# Reading a minibinder's interface with a DUF3630 protein, step by step

The starting design was a 90-residue minibinder that set three β-strands, nearby loops and a helix against its target, a DUF3630 family protein from *Pseudoalteromonas*.

Target sequence: MKISFSWKRDVDSIYPVCSSITDNNDDKSILSSLLMDDGGLSYDDTIPWVEEGIKRINSVLTIECASFDWDRERWRAEFTIENAQIYSLLDDSYFQILTTQQLKNALVEWKVLLESTPNIENIIEVDL

Starting design: GSKTVELKFDAKTGTGKYEDDGIKFRLRVELYESDGKLIADLKIEDENGKLATGSLIKNAKIEKDDEEIVLTMDRAQFERLVSLAKERLQ

Backbone model:
């Protein structure tokens, strides 16, 4: 599964986006929806929450705890050492299963994009 | 009214109660540290503890003793989260 991180320009703003490369339509992946769920905060405010997500994943991967979660207003990830389930808070029949390492890789690279200088030519592709 | 709201939570469980328009919510606060700063993550749940919504709290003031956590936060942000929770718990 491949996901793309980039910057988009709208009229007077530039903002970060992500989408699945392997999707053949305009529908967002569930992982992309989780990452783009900013809770009405700026992307600068999202960086420390992404950092916390990575810390939580590491605590599970190092067996400091058996499971953890990471969520925003509309989407939630729940993960154990092997698996992460990402689902909609509105309707949990909309879910995606990743390995917990895949979720970590996505968060790490999402943080890299968020910390970069906004530039529509800056694209990060992640092979999960 | 006031530009801020004060929310109280049991220090041991991190949970509190809130009611609006006859709808009862369970509130839960989780505290974590980023760059030496304590950050609040507020969860709004149904009476059974099922998560309806949550968010990081902008410019939170956090006071904690052995009995209570008191979170002072922006009223507009809190009201937005309550509105989302009502929508999801119908």
């Amino acid at each position: 599964m491949k996901i793309s991180f980039s910057w988009k320009r709208d009229v007077d703003s530039i903002y970060p986006v992500c989408s699945s490369i392997t999707d053949n339509n305009d529908d967002k992946s569930i992982l992309s929806s989780l990452l783009m769920d900013d809770g009405g905060l700026s992307y600068d405010d999202t960086i420390p929450w992404v950092e916390e997500g990575i810390k939580r994943i590491n605590s599970v991967l190092t067996i400091e705890c058996a499971s953890f979660d990471w969520d925003r207003e509309r989407w939630r990830a729940e993960f154990t050492i092997e698996n992460a389930q990402i689902y909609s808070l509105l309707d949990d029949s909309y879910f995606q299963i990743l390995t917990t390492q895949q979720l970590k890789n996505a968060l790490v690279e999402w943080k890299v994009l968020l910390e970069s200088t906004p530039n529509i030519e800056n694209i990060i592709e992640v092979d999960l | 009214g006031s530009k801020t709201v004060e929310l109280k939570f049991d220090a041991k469980t991190g949970t509190g109660k809130y009611e609006d328009d006859g709808i009862k919510f369970r509130l839960r606060v989780e505290l974590y540290e980023s760059d030496g700063k304590l950050i609040a993550d507020l969860k709004i749940e149904d009476e059974n503890g099922k998560l309806a919504t949550g968010s990081l709290i902008k410019n939170a003031k956090i006071e904690k003793d052995d009995e209570e956590i008191v979170l002072t936060m922006d009223r507009a942000q809190f009201e937005r989260l309550v509105s989302l929770a009502k929508e999801r718990l119908q």

The binder's Tyr32, Asp41 and Leu56, on strands 3, 4 and 5 respectively, gathered around Trp49 in a target helix. Nearby, binder strand 5 and helix 1 met Glu73 in a target loop. Salt bridges joined binder Glu30, Lys43 and Arg80 to target Arg56, Asp71 and Glu73, in that order.

All structures and outcomes here are computed predictions, with no experimental measurements behind them. Each step made one change to the current lead, the best design so far, and was judged against it.

## 1. D41P

Binder Asp41, on strand 4, rested against target Trp49, close to the like charge of target Asp71. Predicted binding deteriorated after D41P, and the starting design remained the lead.

Proline still touched Trp49, but binder Arg88 left target Arg74 and moved its hydrogen bond from the backbone of target Glu73 to that of Leu89. Proline lacks a backbone NH and suits strands poorly, which may have outweighed any benefit of removing the charge.

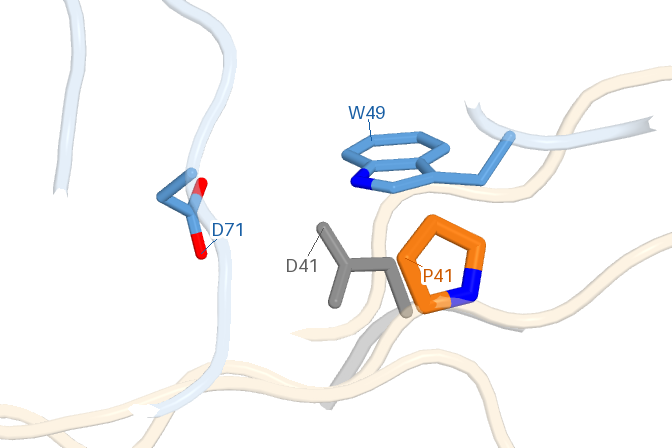
D41P, with the old side chain in gray, the new one in orange, and target Trp49 and Asp71 in blue. Dashes in these pictures mark polar contacts in a single prediction; the text follows the consensus of the predictions, so the two can differ.

## 2. Y32F

On strand 3, binder Tyr32 lay against target Trp49 and Glu52. Once Y32F was in the sequence, computed affinity was much higher, and this variant became the current lead.

Phenylalanine kept both contacts and added target Pro48, while binder Asp35 no longer sat near the like charge of target Glu51. Losing the hydroxyl probably let the ring settle against this patch without burying a polar group.

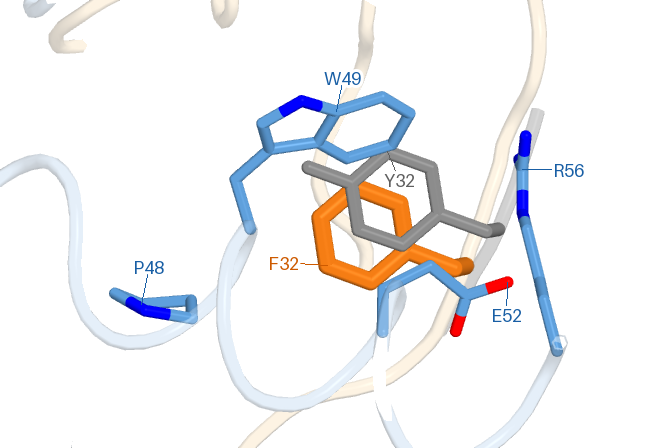
Y32F beside target Pro48, Trp49, Glu52 and Arg56.

## 3. F32R

The binder's new Phe32 contacted target Pro48, Trp49 and Glu52. The predicted effect of F32R was that binding got far weaker, so phenylalanine stayed.

The variant could not be placed reliably on the target, leaving its contacts unknown. A flexible, charged side chain was presumably a poor substitute for a ring lying against proline and tryptophan.

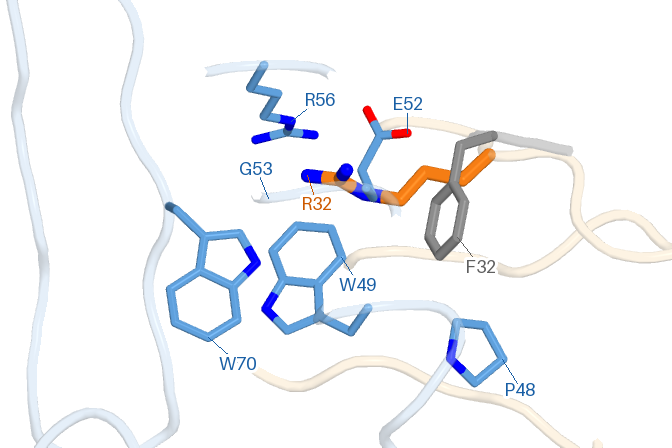
The F32R variant laid onto the earlier design's pose, with target Pro48, Trp49, Glu52 and Arg56 among the residues drawn.

## 4. L51A

From a binder loop, Leu51 reached target Asp71, Arg76 and Leu89. Following L51A, the binder was expected to bind much more weakly, and the change was dropped.

Alanine made no lasting contact, and the binder shifted. Its Ser55 now met target Trp49 and Asp71, but its Glu30 lost the salt bridge to target Arg56, and its Lys43 approached the like charge of target Arg76. Leucine's bulk seemed to help hold the whole binder in position.

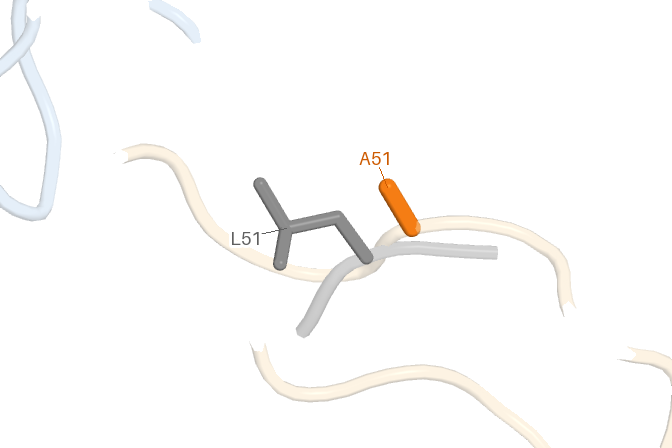
L51A, with the old binder laid onto the new pose and no target residue near enough to draw.

## 5. E30W

Binder Glu30, on strand 3, formed a salt bridge with target Arg56 but also lay near the negative charge of target Asp69. When the binder was modified through E30W, its modelled affinity fell, and the lead kept glutamate.

Tryptophan leaned on target Phe68, binder Asp41 took over the pairing with Arg56, and binder Leu56 lost touch with target Leu41. The new contacts apparently did not repay those lost.

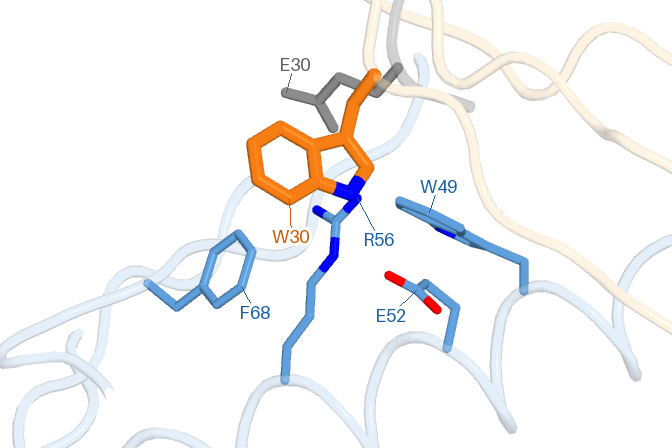
E30W with target Trp49, Glu52, Arg56 and Phe68.

## 6. L81H

Leu81, on binder helix 1, only grazed target Glu73 in the current lead. Taken alone, the L81H variant was predicted to bind less tightly, and it was set aside.

Histidine packed against Glu73 and hydrogen-bonded to it, and binder Gly54 gained a backbone hydrogen bond with target Arg72. These gains do not explain the result, though partly burying a polar ring may have carried a cost.

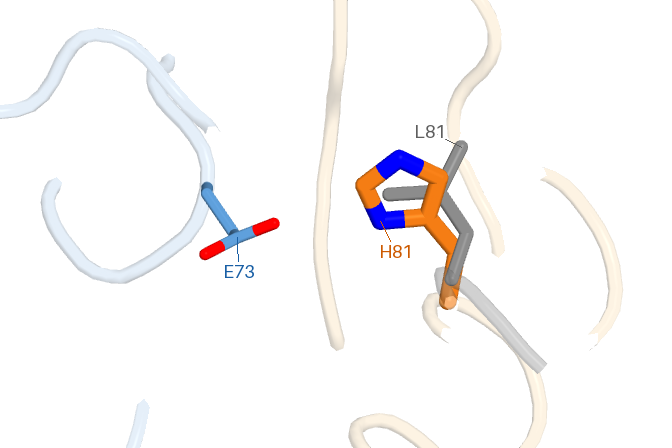
L81H next to target Glu73.

## 7. R80Y

On the same helix, binder Arg80 paired with target Glu73 while lying near the positive charge of target Arg74. Computed binding deteriorated after R80Y, so arginine was retained.

Tyrosine lay against Glu73 and gave it a hydrogen bond. That neutral interaction was probably worth less than the salt bridge, even with the repulsion from Arg74 gone.

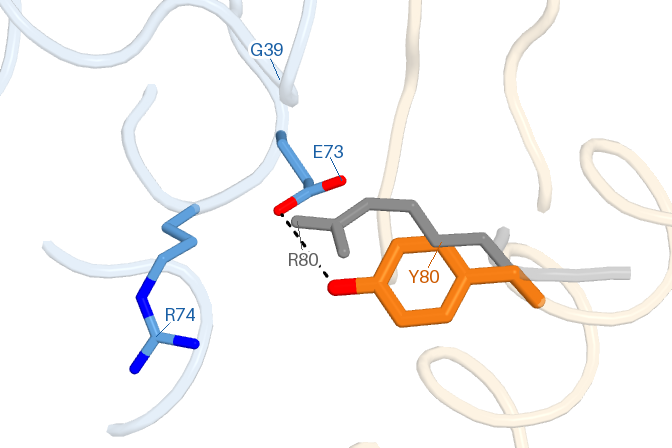
R80Y with target Gly39, Glu73 and Arg74.

## 8. S55H

Binder Ser55, on strand 5, made only glancing contact with target Leu41. With S55H in the sequence, predicted affinity was lower, and the current lead stood.

Histidine reached target Gly39, Leu41 and Glu73 and hydrogen-bonded to the backbone of target Asp38. The added contacts leave the loss unexplained, although a small residue may simply fit better beside these loops.

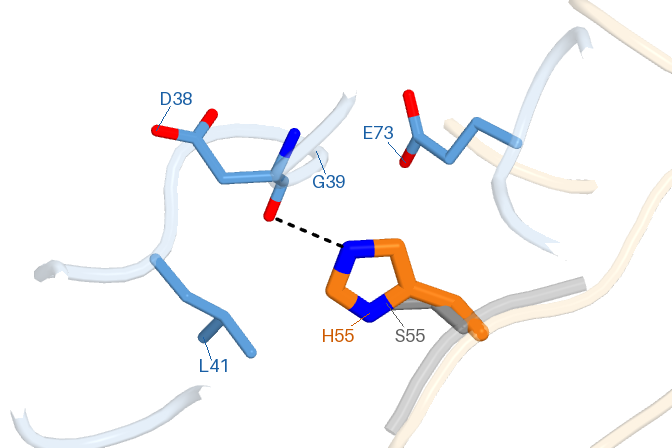
S55H among target Asp38, Gly39, Leu41 and Glu73.

## 9. E30Q

Binder Glu30 still paired with target Arg56 near target Asp69. The expected effect of E30Q was weaker binding, and the change was not kept.

Glutamine scarcely reached Arg56. Because it has nearly the shape of glutamate without the charge, this comparison suggested that the salt bridge mattered more than the repulsion from Asp69.

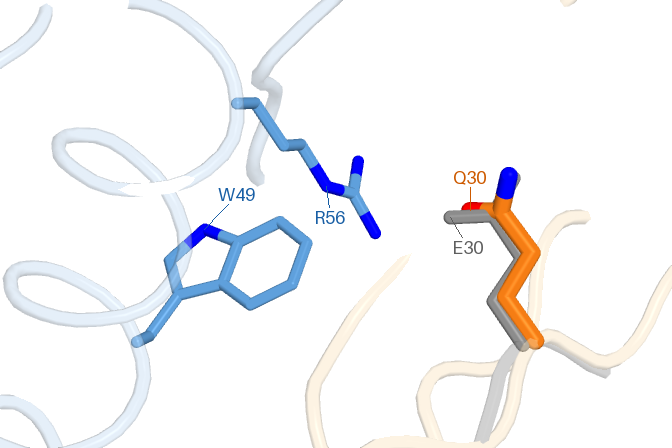
E30Q beside target Trp49 and Arg56.

## 10. I39Y

Binder Ile39, on strand 4, sat against target Pro48. Following I39Y, the binder was predicted to bind more strongly, and the change joined Y32F in the current lead.

Tyrosine had the same partner. Elsewhere, binder Lys43 packed against target Asp71, and binder Glu30 came near that residue's like charge. Aromatic rings often stack well on proline, so a better contact with Pro48 may account for the gain.

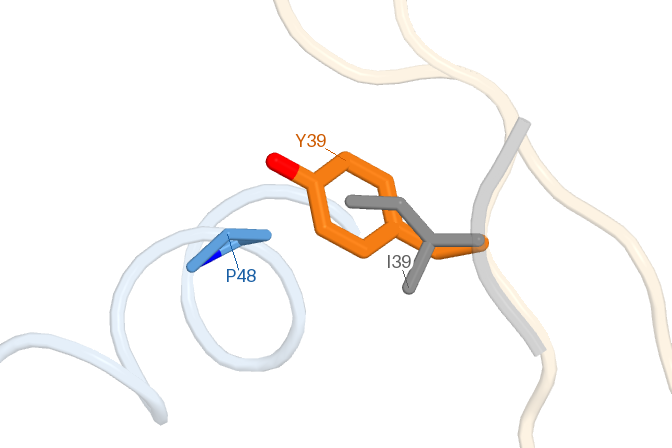
I39Y next to target Pro48.

## 11. L56F

On strand 5, binder Leu56 touched target Leu41 and Trp49. With the binder modified through L56F, its computed affinity held roughly steady, and the lead kept leucine.

Phenylalanine retained Trp49 and exchanged Leu41 for target Asp45, Thr46 and Pro48, while binder Lys58 also met Asp45. One set of contacts seemed about as useful as the other.

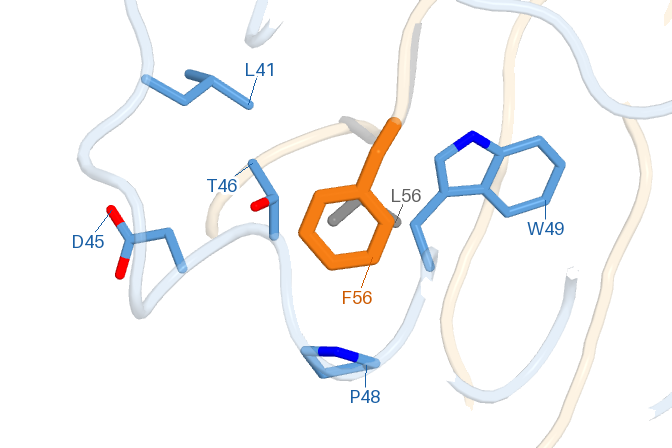
L56F with target Leu41, Asp45, Thr46, Pro48 and Trp49.

## 12. S34E

Binder Ser34, on strand 3, touched target Pro48 and hydrogen-bonded to target Glu51. On its own, S34E was predicted to leave the binder holding far less tightly than the current lead, so serine stayed.

No dependable bound arrangement emerged. Glutamate would plausibly forfeit the hydrogen bond and push a longer, negative side chain toward target Glu51 and Glu52.

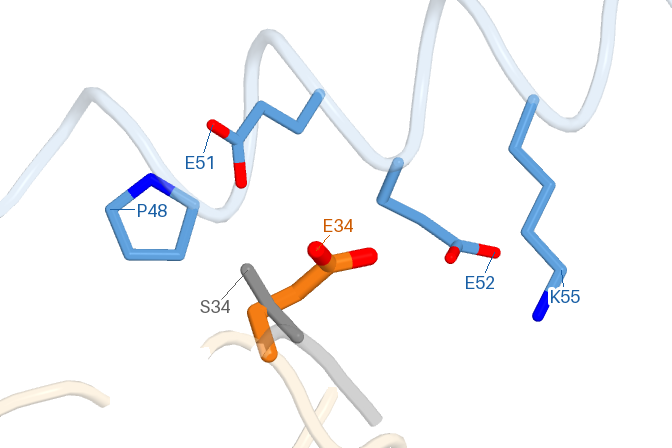
S34E with target Pro48, Glu51, Glu52 and Lys55.

## 13. E30Y

In the current lead, binder Glu30 bridged to target Arg56, with target Asp69 and Asp71 both nearby. Modelled binding deteriorated after E30Y, and the lead was unchanged.

Tyrosine only brushed Arg56, which paired with binder Asp41 instead. Tryptophan, glutamine and tyrosine had all fared worse here, pointing to the lost negative charge as the common cause.

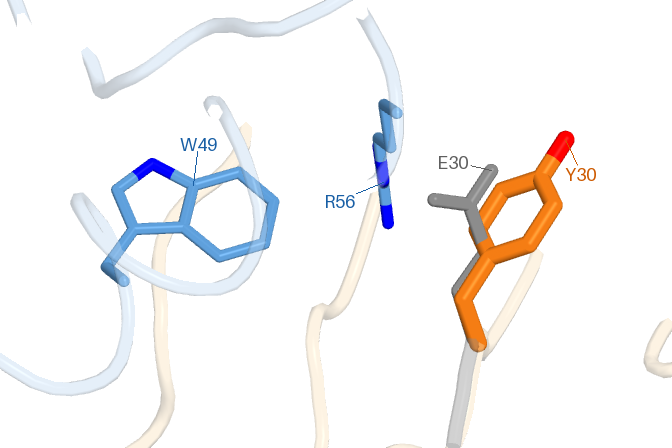
E30Y beside target Trp49 and Arg56.

## 14. F32R

Binder Phe32, now accompanied by Tyr39, still lay against target Pro48, Trp49 and Glu52. Once F32R was in this sequence, expected affinity was far lower, and phenylalanine was retained.

Arginine touched Trp49 and Glu52 but missed Pro48 and sat near the positive charge of target Arg56. The binder shifted, gaining hydrogen bonds from its Ser55 to target Asp71 and losing the bridge from its Glu30 to Arg56. Poorer packing and charge repulsion probably both contributed.

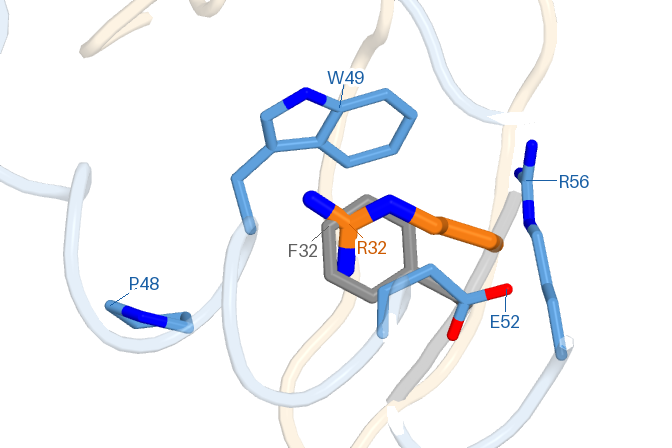
F32R with target Pro48, Trp49, Glu52 and Arg56.

## 15. L56I

Binder Leu56 still spanned target Leu41 and Trp49. The predicted effect of L56I was that binding got neither clearly stronger nor weaker, so leucine remained.

Isoleucine contacted target Pro48 and Trp49, and binder Lys58 met target Asp45. Binder Glu30 was no longer near target Asp71, and binder Lys43 stopped packing against it. Together with L56F, this suggested that position 56 accepted several hydrophobic shapes.

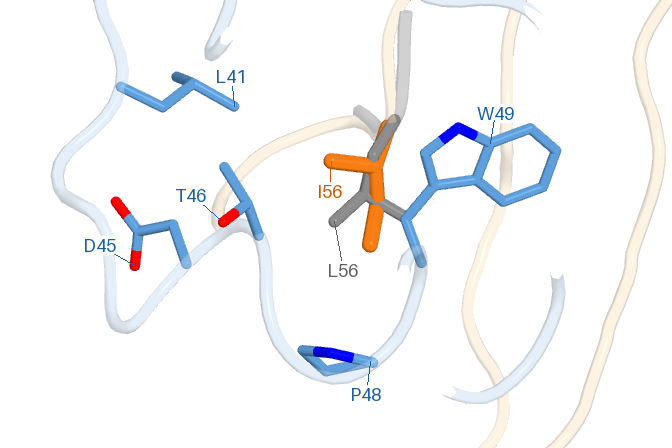
L56I with target Leu41, Asp45, Thr46, Pro48 and Trp49.

## 16. D41F

Binder Asp41 lay against target Trp49, with its charge near that of target Asp71. Following D41F, the binder was computed to bind more strongly, and the change was carried forward.

Phenylalanine packed against both residues. Asp71 lost its packing with binder Lys43 and was no longer close to binder Glu30. Like proline, phenylalanine removed a repelling charge, but it probably also suited the strand and covered Trp49 better.

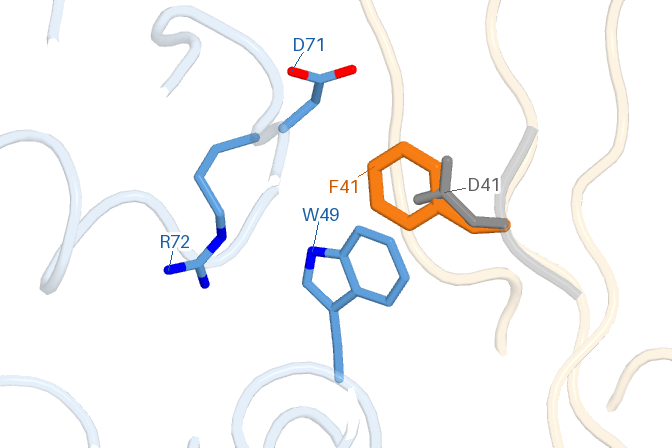
D41F with target Trp49, Asp71 and Arg72.

## The resulting design and what the target wants

The best design overall combined Y32F, I39Y and D41F. It was predicted to bind far better than the start, with a confidently modelled interface.

Final design: GSKTVELKFDAKTGTGKYEDDGIKFRLRVELFESDGKLYAFLKIEDENGKLATGSLIKNAKIEKDDEEIVLTMDRAQFERLVSLAKERLQ

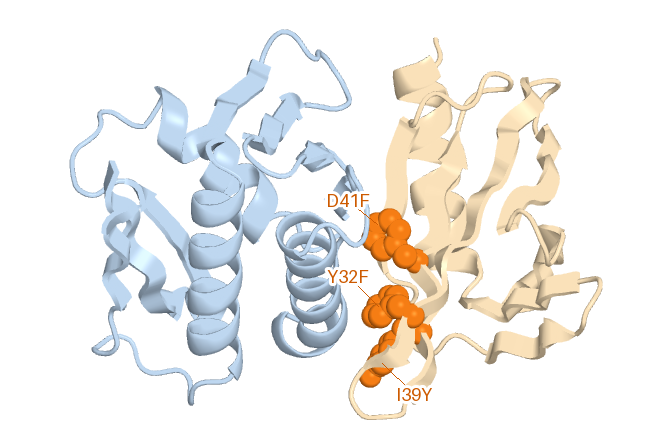
The whole final complex, with the target in pale blue, the binder in pale orange and the side chains that differ from the start as orange spheres.

The predictions favored aromatic side chains around target Pro48 and Trp49: phenylalanine at binder positions 32 and 41, and tyrosine at 39. Beside them, position 56 did about equally well with leucine, isoleucine or phenylalanine. At binder position 51, leucine's reach toward target Asp71, Arg76 and Leu89 was strongly preferred to alanine.

Around this packing, the predictions favored matched charges, with binder Glu30 facing target Arg56 and binder Arg80 facing target Glu73. They also preferred small serines at binder positions 34 and 55, and leucine over histidine at 81. Binder Thr53, Gly54 and Arg88 held the backbone of target Glu73, and binder Lys43 and Lys58 bridged to target aspartates, although none of these positions was varied.

The changes to avoid most, by these predictions, were arginine at binder position 32, glutamate at 34 and alanine at 51, followed by proline at 41, neutral replacements at 30 or 80, and histidine at 55 or 81. Both histidines added hydrogen bonds yet lowered predicted affinity, so a new contact alone was no reason to keep a change.